# Antibody Fv variants against an alphaproteobacterial MmcQ/YjbR family DNA-binding protein

Target: MATLDDLRRLSLALPGAHEVTYKGAPWFNVGRKTFALVWNDRAVLKLDRAHQDLLFEIRPDVFQPCKVATVHWSYVDLAALEDAELETLVREAWTQIVPKKVSRAAG

Starting Fv, numbered sequentially along each chain: VH: QVQLVQSGAEVKKPGASVKVSCKAFGYTFTSYVIHWVRQAPGQGLEWVGWINPYGGRSRYAQKFQGRVTMTRDTSISTAYMELSRLRSDDTAVYYCARSSLGRYYAFDSWGQGTMVTVSS VL: DIQMTQSPSSVSASVGDRVTIACQASQYISSYLNWYQQRPGKAPQLLIYKASNLESGVPSRFSGSGSGTDFTLTINSLQPEDFATYYCQQNYKLPFTFGGGTKLEIK

Predicted structure:
Amino acid sequence: MATLDDLRRLSLALPGAHEVTYKGAPWFNVGRKTFALVWNDRAVLKLDRAHQDLLFEIRPDVFQPCKVATVHWSYVDLAALEDAELETLVREAWTQIVPKKVSRAAG
Amino acid sequence: QVQLVQSGAEVKKPGASVKVSCKAFGYTFTSYVIHWVRQAPGQGLEWVGWINPYGGRSRYAQKFQGRVTMTRDTSISTAYMELSRLRSDDTAVYYCARSSLGRYYAFDSWGQGTMVTVSS
Amino acid sequence: DIQMTQSPSSVSASVGDRVTIACQASQYISSYLNWYQQRPGKAPQLLIYKASNLESGVPSRFSGSGSGTDFTLTINSLQPEDFATYYCQQNYKLPFTFGGGTKLEIK
């Protein structure tokens, strides 16, 4: 089962990733762009919009829409995830905000 | 032991409808999404859509939108696919399959297939 | 829609041979690439999920690799029961799409 500490560790292991604190909660960025964060004491990932739609349909108990301004995010119930699944999703979130050349190299 | 058992072969004329059933055994039906995939004779596999038995929500590939309806009856652990306004190029074997988290939503169990033949 | 290009479309090989089958996605799909085996007149069966994980009961002579857009299925020592058609499939975005198949025939 995954935890917020796992989210932090996996996020900070990605190229160019760093943590900022916003309103008392961790946000994980590359440059000025955020790919993962904590919001309302819940984990939030910036996944591909079409992939989010898939996840909302398959596991609505784990993945729910998160409305932050005009950006579409997913709430993620970390306790319901395997560690390997969280790692995959965090890497996918990171690929949404980095240049394609960098994301293709990292996989 | 997980098993999906489908209804028998159907022969239809153009313009008719067909409804194929898929009965689930050996697992909690409402915990797994059911997909429908078809295979025309000698051809590859084509995803038609899915239904989530929990809640009954469904999504269809665009080419089937407006002609396909997926339903389920949780009391008998059965999913259904109905395809209307049939035409000859709908002739195919129609498979149901389930997906699971433990397989990262790959299709880990398949029904035996239902041949639907559309001919004038 | 994500197009899956599978090559070769057919291959002739002998028992004991090593065979590789390629699958290329038209867009990034992370590692959400599955392989199915279909024997004549039978339903497909899951062989490999998430690019490289063997389904329960699948012999270790099968292996999968790749991420992003380029994926490979390898059979290291063909057995008589391996002569079938193989399909790759992406389950990253809707609609789910399959490769055109590779028919593996006995030489």

All structures and binding changes were predicted computationally, and none was measured.

## VH Val33 and the VL loops

With threonine in place of VH Val33, arginine in place of VL Ser30, glutamine in place of VL Tyr92 and methionine in place of VL Leu94, predicted affinity came out behind the start, which remained the working design. The Fv shifted, and VL Met94 reached target Glu57 and Ile58. However, VL position 30 lost its hydrogen bond to target Glu92, and VL position 92 left target His51. No single swap could be blamed.

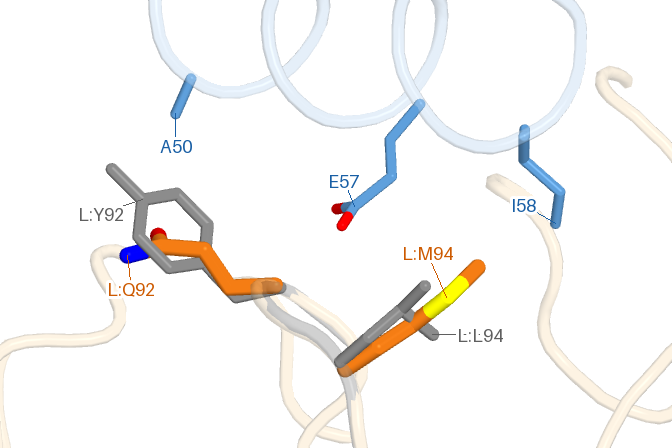
VL Gln92 and Met94 (orange) over the superposed old side chains (gray), with target Ala50, Glu57 and Ile58 (blue). Throughout, dashed lines are the polar contacts of just the one model drawn; the text counts only contacts that most of the models share.

The modelled affinity conferred by histidine in place of VH Arg57 and arginine in place of VL Ser30 roughly equalled that of the working design, so neither was kept. VH His57 rested on target Pro60, while VL Arg30 traded the hydrogen bond to target Glu92 for packing against Asp48.

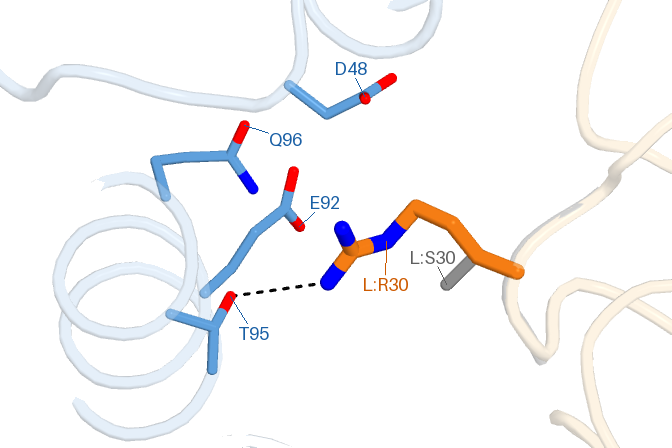
VL Arg30 over the superposed serine, with target Asp48, Glu92, Thr95 and Gln96.

When valine was introduced in place of VH Trp50 and methionine in place of VL Tyr32, the predicted complex was about as tight, and both were set aside. The tryptophan had covered target Leu54, Glu57 and Ile58, and the tyrosine target His51, Thr88 and Glu92. Neither replacement made a lasting contact, but a shifted pose may have compensated, adding a hydrogen bond from VH Asn52 to target Asp61.

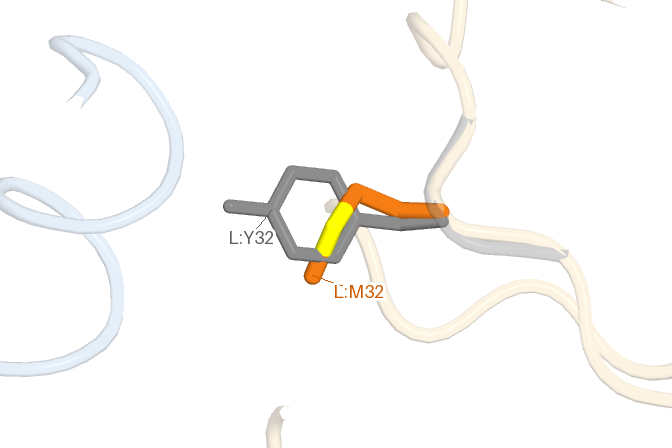
VL Met32 over the superposed tyrosine.

The variant with tyrosine in place of VH Val33 came out far behind in predicted affinity and was dropped. Valine had sat against target Ile58, whereas this variant could not be placed reliably. The site probably lacked room for an aromatic ring.

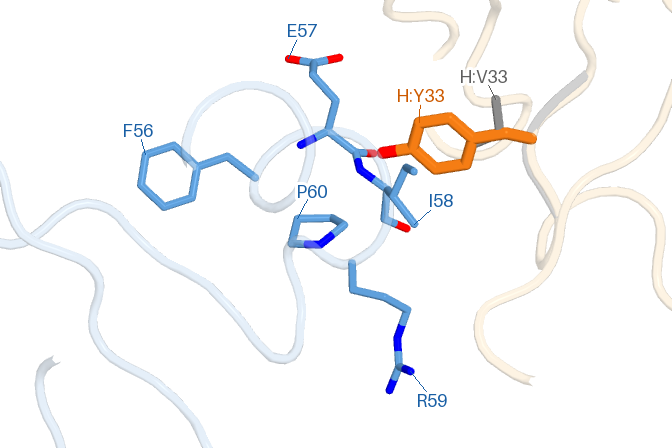
VH Tyr33 laid onto the earlier pose, with target Phe56 through Pro60.

## CDR-H3 and the neighbouring loops

The computed affinity conferred by arginine in place of VH Leu101 about matched the working design's, and leucine stayed. Where leucine had only grazed target Arg59 and Glu85, arginine formed salt bridges with target Glu82 and Glu85 and a hydrogen bond to the Ala80 backbone. Repulsion from nearby target Arg59 may have cancelled those gains.

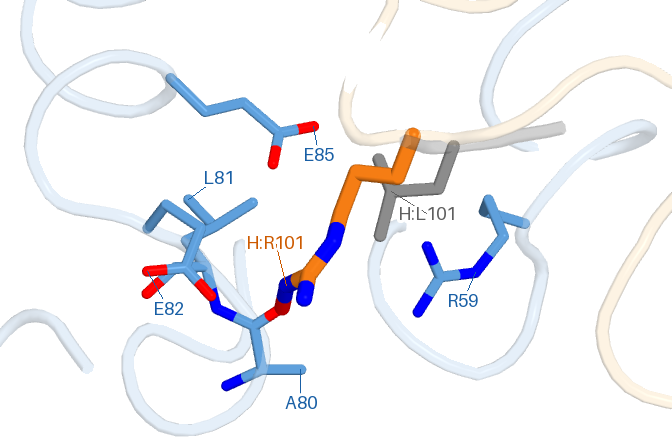
Arginine in place of VH Leu101, with target Arg59, Ala80, Glu82 and Glu85.

With tyrosine in place of VH Arg59 and VL Phe96, and histidine in place of VH Leu101 and VL Tyr32, the modelled complex was far weaker, and nothing was retained. The old VL rings had contacted target His51, Leu54, Thr88 and Glu92. Without a dependable pose, the cause remained unclear.

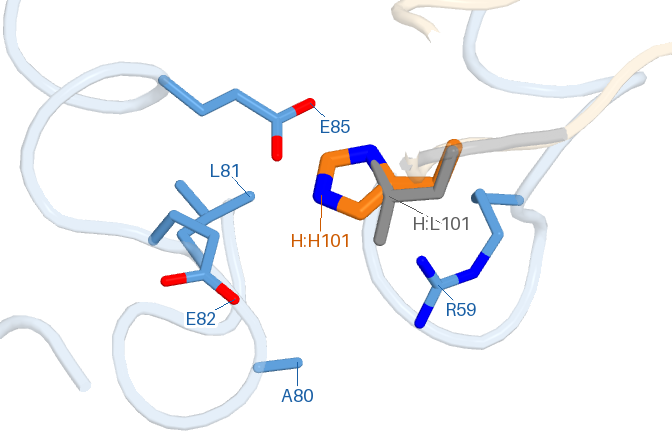
VH His101 laid onto the earlier pose, with target Arg59, Glu82 and Glu85.

The variant with arginine in place of VL Lys50 came out about even in predicted affinity and was not adopted. Lysine's hydrogen bond to target Thr88 disappeared, and arginine found no stable partner. As the Fv moved, VH Leu101 met target Leu89, possibly offsetting the loss.

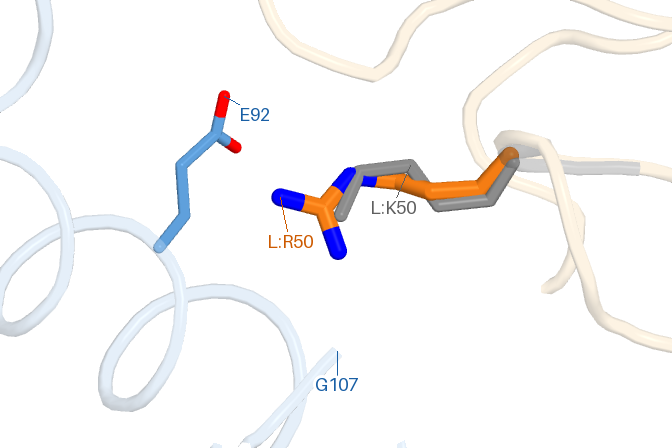
VL Arg50 over the superposed lysine, with target Glu92 and Gly107.

The expected affinity conferred by leucine in place of VH Tyr105 exceeded that of the working design, and the swap was carried forward. Tyrosine had lain against target Ile58 and Arg59, whereas leucine settled onto His51, Leu54 and Leu55. A smaller aliphatic side chain plausibly fitted this largely hydrophobic helix face better. In the adjusted pose, target Arg59 gained a hydrogen bond to the VH Ser31 backbone and packing from VH Val33.

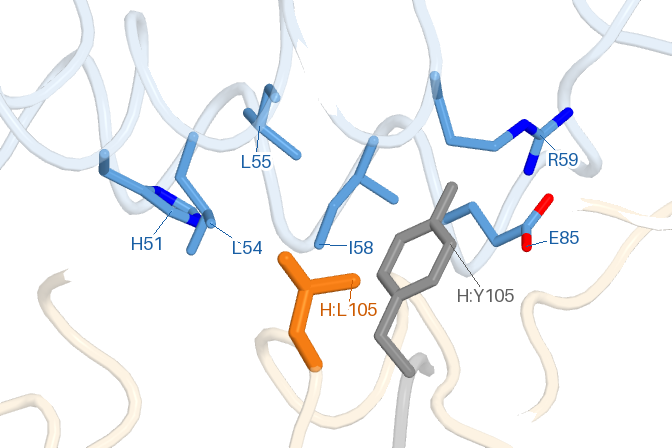
Leucine in place of VH Tyr105, with target His51, Leu54, Leu55, Ile58 and Arg59.

## Loops facing the target helices

With isoleucine in place of VH Val33, serine in place of VH Asn52, glutamate in place of VL Tyr32 and methionine in place of VL Tyr92, the predicted complex was far weaker, and the set was discarded. No reliable pose emerged. VH Asn52 had hydrogen-bonded to target Asp61 and the Ile58 backbone. VL Tyr32 had contacted target Asp48, His51 and Glu92, an acidic neighbourhood that might repel glutamate.

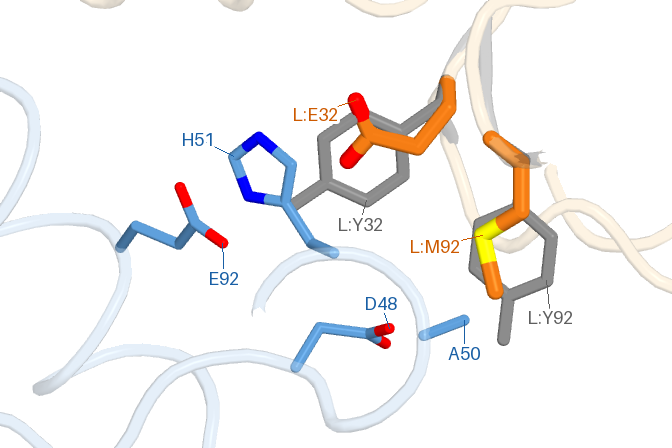
VL Glu32 and Met92 laid onto the earlier pose, with target Asp48, Ala50, His51 and Glu92.

The variant with leucine in place of VH Asn52, VH Tyr104 and VL Asn91, plus valine in place of VH Gly102, came out behind in computed affinity and was dropped. VH Val102 added packing on target Glu85, Thr88 and Leu89. However, VH Leu52 could not supply asparagine's hydrogen bonds, and VH position 104 moved from target Thr88 and Glu92 to His51.

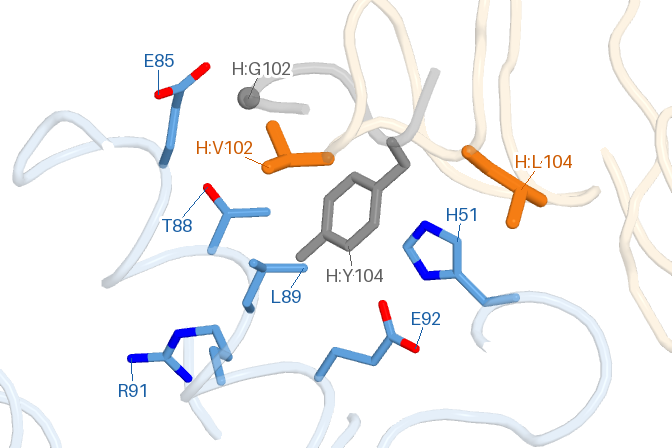
The swaps to VH Leu104 and Val102, with target His51, Glu85, Thr88, Leu89 and Glu92.

The modelled affinity conferred by isoleucine in place of VH Arg57, arginine in place of VH Tyr104, asparagine in place of VL Ser30 and methionine in place of VL Asn91 trailed far behind, leaving the working design unchanged. VH Arg104 lost the ring's hold on target Thr88 and Glu92, and VH Ile57 only brushed target Pro60. The shifted pose also separated VH Ser31 and Val33 from target Arg59.

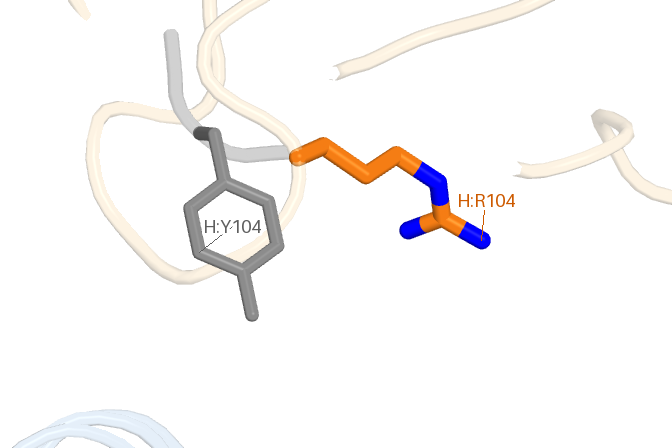
VH Arg104 over the superposed tyrosine.

When alanine was introduced in place of VH Gly102, the predicted complex was tighter, and this became the working design. Both residues merely skimmed target Glu85 and Thr88, so local contacts did not explain the gain, although alanine may have stiffened the loop. Elsewhere, VL Lys50 gained a salt bridge to target Glu92 and VL Tyr92 hydrogen-bonded to target Asp48 and His51, while VH Leu105 left target Leu54 and Leu55.

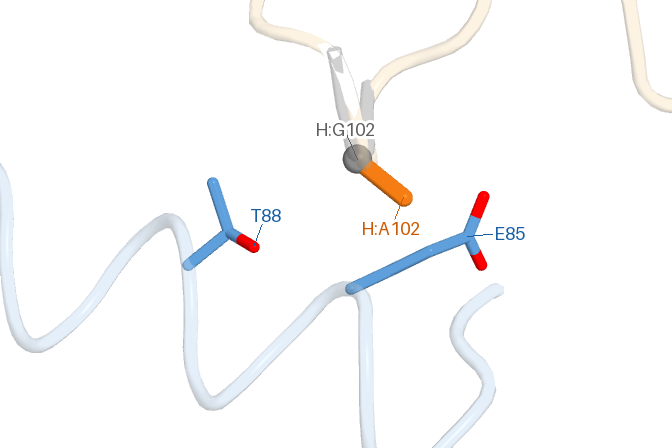
Alanine in place of VH Gly102, with target Glu85 and Thr88.

## CDR-L3 and VH position 104

The variant with arginine in place of VL Asn91 and leucine in place of VL Lys93 came out behind in expected affinity and was not kept. Neither position made more than glancing contact before or after. The cost may have been indirect, since VL Lys50 lost its salt bridge and VL Tyr92 its hold on target Asp48.

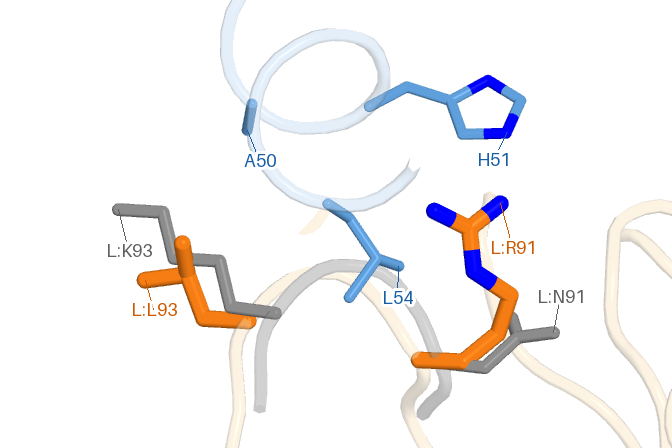
The swaps to VL Arg91 and Leu93, with target Ala50, His51 and Leu54.

The predicted affinity conferred by leucine in place of VH Val33, isoleucine in place of VH Arg59, alanine in place of VH Tyr104 and proline in place of VL Tyr92 fell far below the working design's, and all were rejected. VH Leu33 lost target Arg59, VH Ile59 could not keep the salt bridge to target Glu57, and VL Pro92 lacked tyrosine's hydrogen bonds to target Asp48 and His51. VH Ala104 scarcely reached the target.

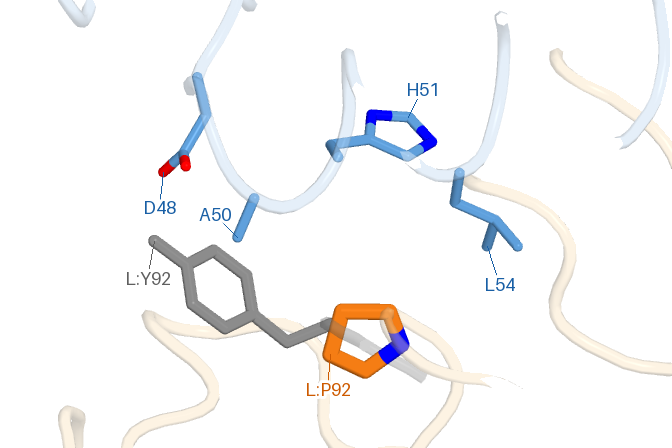
Proline in place of VL Tyr92, with target Asp48, Ala50, His51 and Leu54.

With histidine in place of VH Tyr32 and glycine in place of VH Tyr104, the modelled complex was tighter, and both swaps were carried forward. VH His32 lightly touched target Glu85, where tyrosine had made no consistent contact. Glycine gave up the ring's packing on target Thr88 and Glu92, but VL Tyr32 and Lys50 closed onto that glutamate, perhaps compensating.

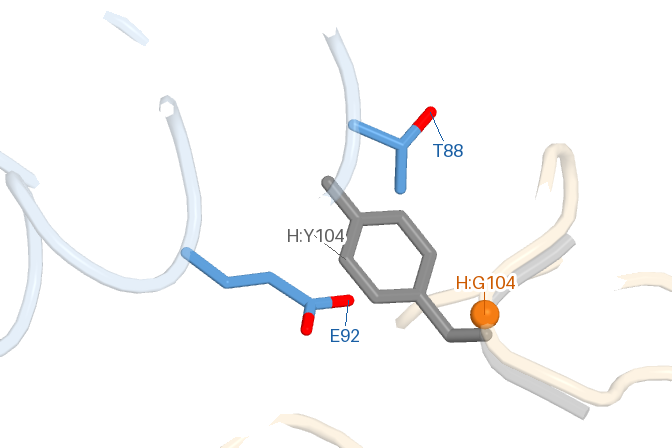
Glycine in place of VH Tyr104, with target Thr88 and Glu92.

The variant with asparagine in place of VH Gly55, aspartate in place of VH Ser99, tyrosine in place of VH Gly104 and methionine in place of VL Leu94 came out ahead in predicted affinity and became the working design. The restored tyrosine again covered target Thr88 and Glu92. The longer, flexible methionine kept leucine's contact with target Leu54 and added Glu57 and Ile58. VH Asn55 and Asp99 made only marginal contact, and no swap could be credited alone.

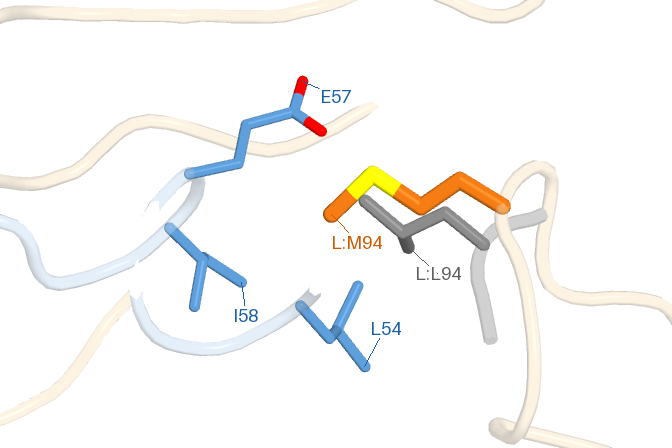
Methionine in place of VL Leu94, with target Leu54, Glu57 and Ile58.

## The whole interface

That variant was the best overall, with predicted binding far stronger than the start's. It differed by VH His32, Asn55, Asp99, Ala102 and Leu105, and VL Met94.

Final Fv: VH: QVQLVQSGAEVKKPGASVKVSCKAFGYTFTSHVIHWVRQAPGQGLEWVGWINPYNGRSRYAQKFQGRVTMTRDTSISTAYMELSRLRSDDTAVYYCARDSLARYLAFDSWGQGTMVTVSS VL: DIQMTQSPSSVSASVGDRVTIACQASQYISSYLNWYQQRPGKAPQLLIYKASNLESGVPSRFSGSGSGTDFTLTINSLQPEDFATYYCQQNYKMPFTFGGGTKLEIK

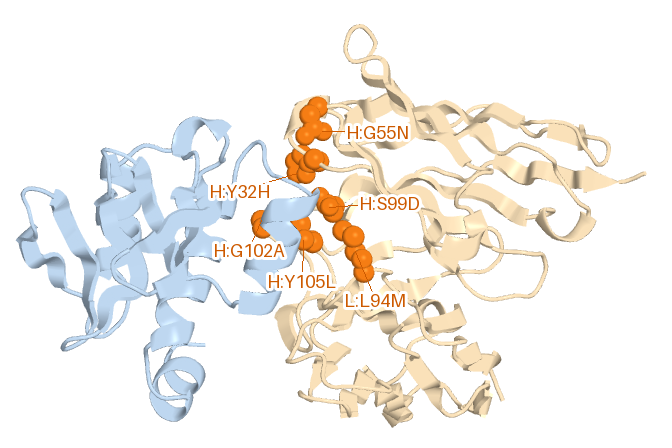
The final complex, with the target pale blue, the Fv pale orange and side chains that differ from the start as orange spheres.

The predictions favored hydrophobic cover of target Leu54, Leu55 and Ile58, supplied by VH Val33, Trp50 and Leu105 and VL Met94 and Phe96. Around that patch they favored polar partners: VH Asn52 for target Asp61, VH Arg59 for target Glu57, and VL Tyr32 for target Asp48. VH Leu101, Ala102 and Tyr104 covered the target helix bearing Glu85, Thr88 and Glu92, although the ring at 104 was not essential.

The clearest preferences, each isolated by a single swap, were leucine over tyrosine at VH 105, alanine over glycine at VH 102, and compact valine over tyrosine at VH 33. More tentatively, the combined swaps argued against removing the polar contacts of VH Asn52 or Arg59, replacing VL Tyr92, or putting negative charge at VL 32.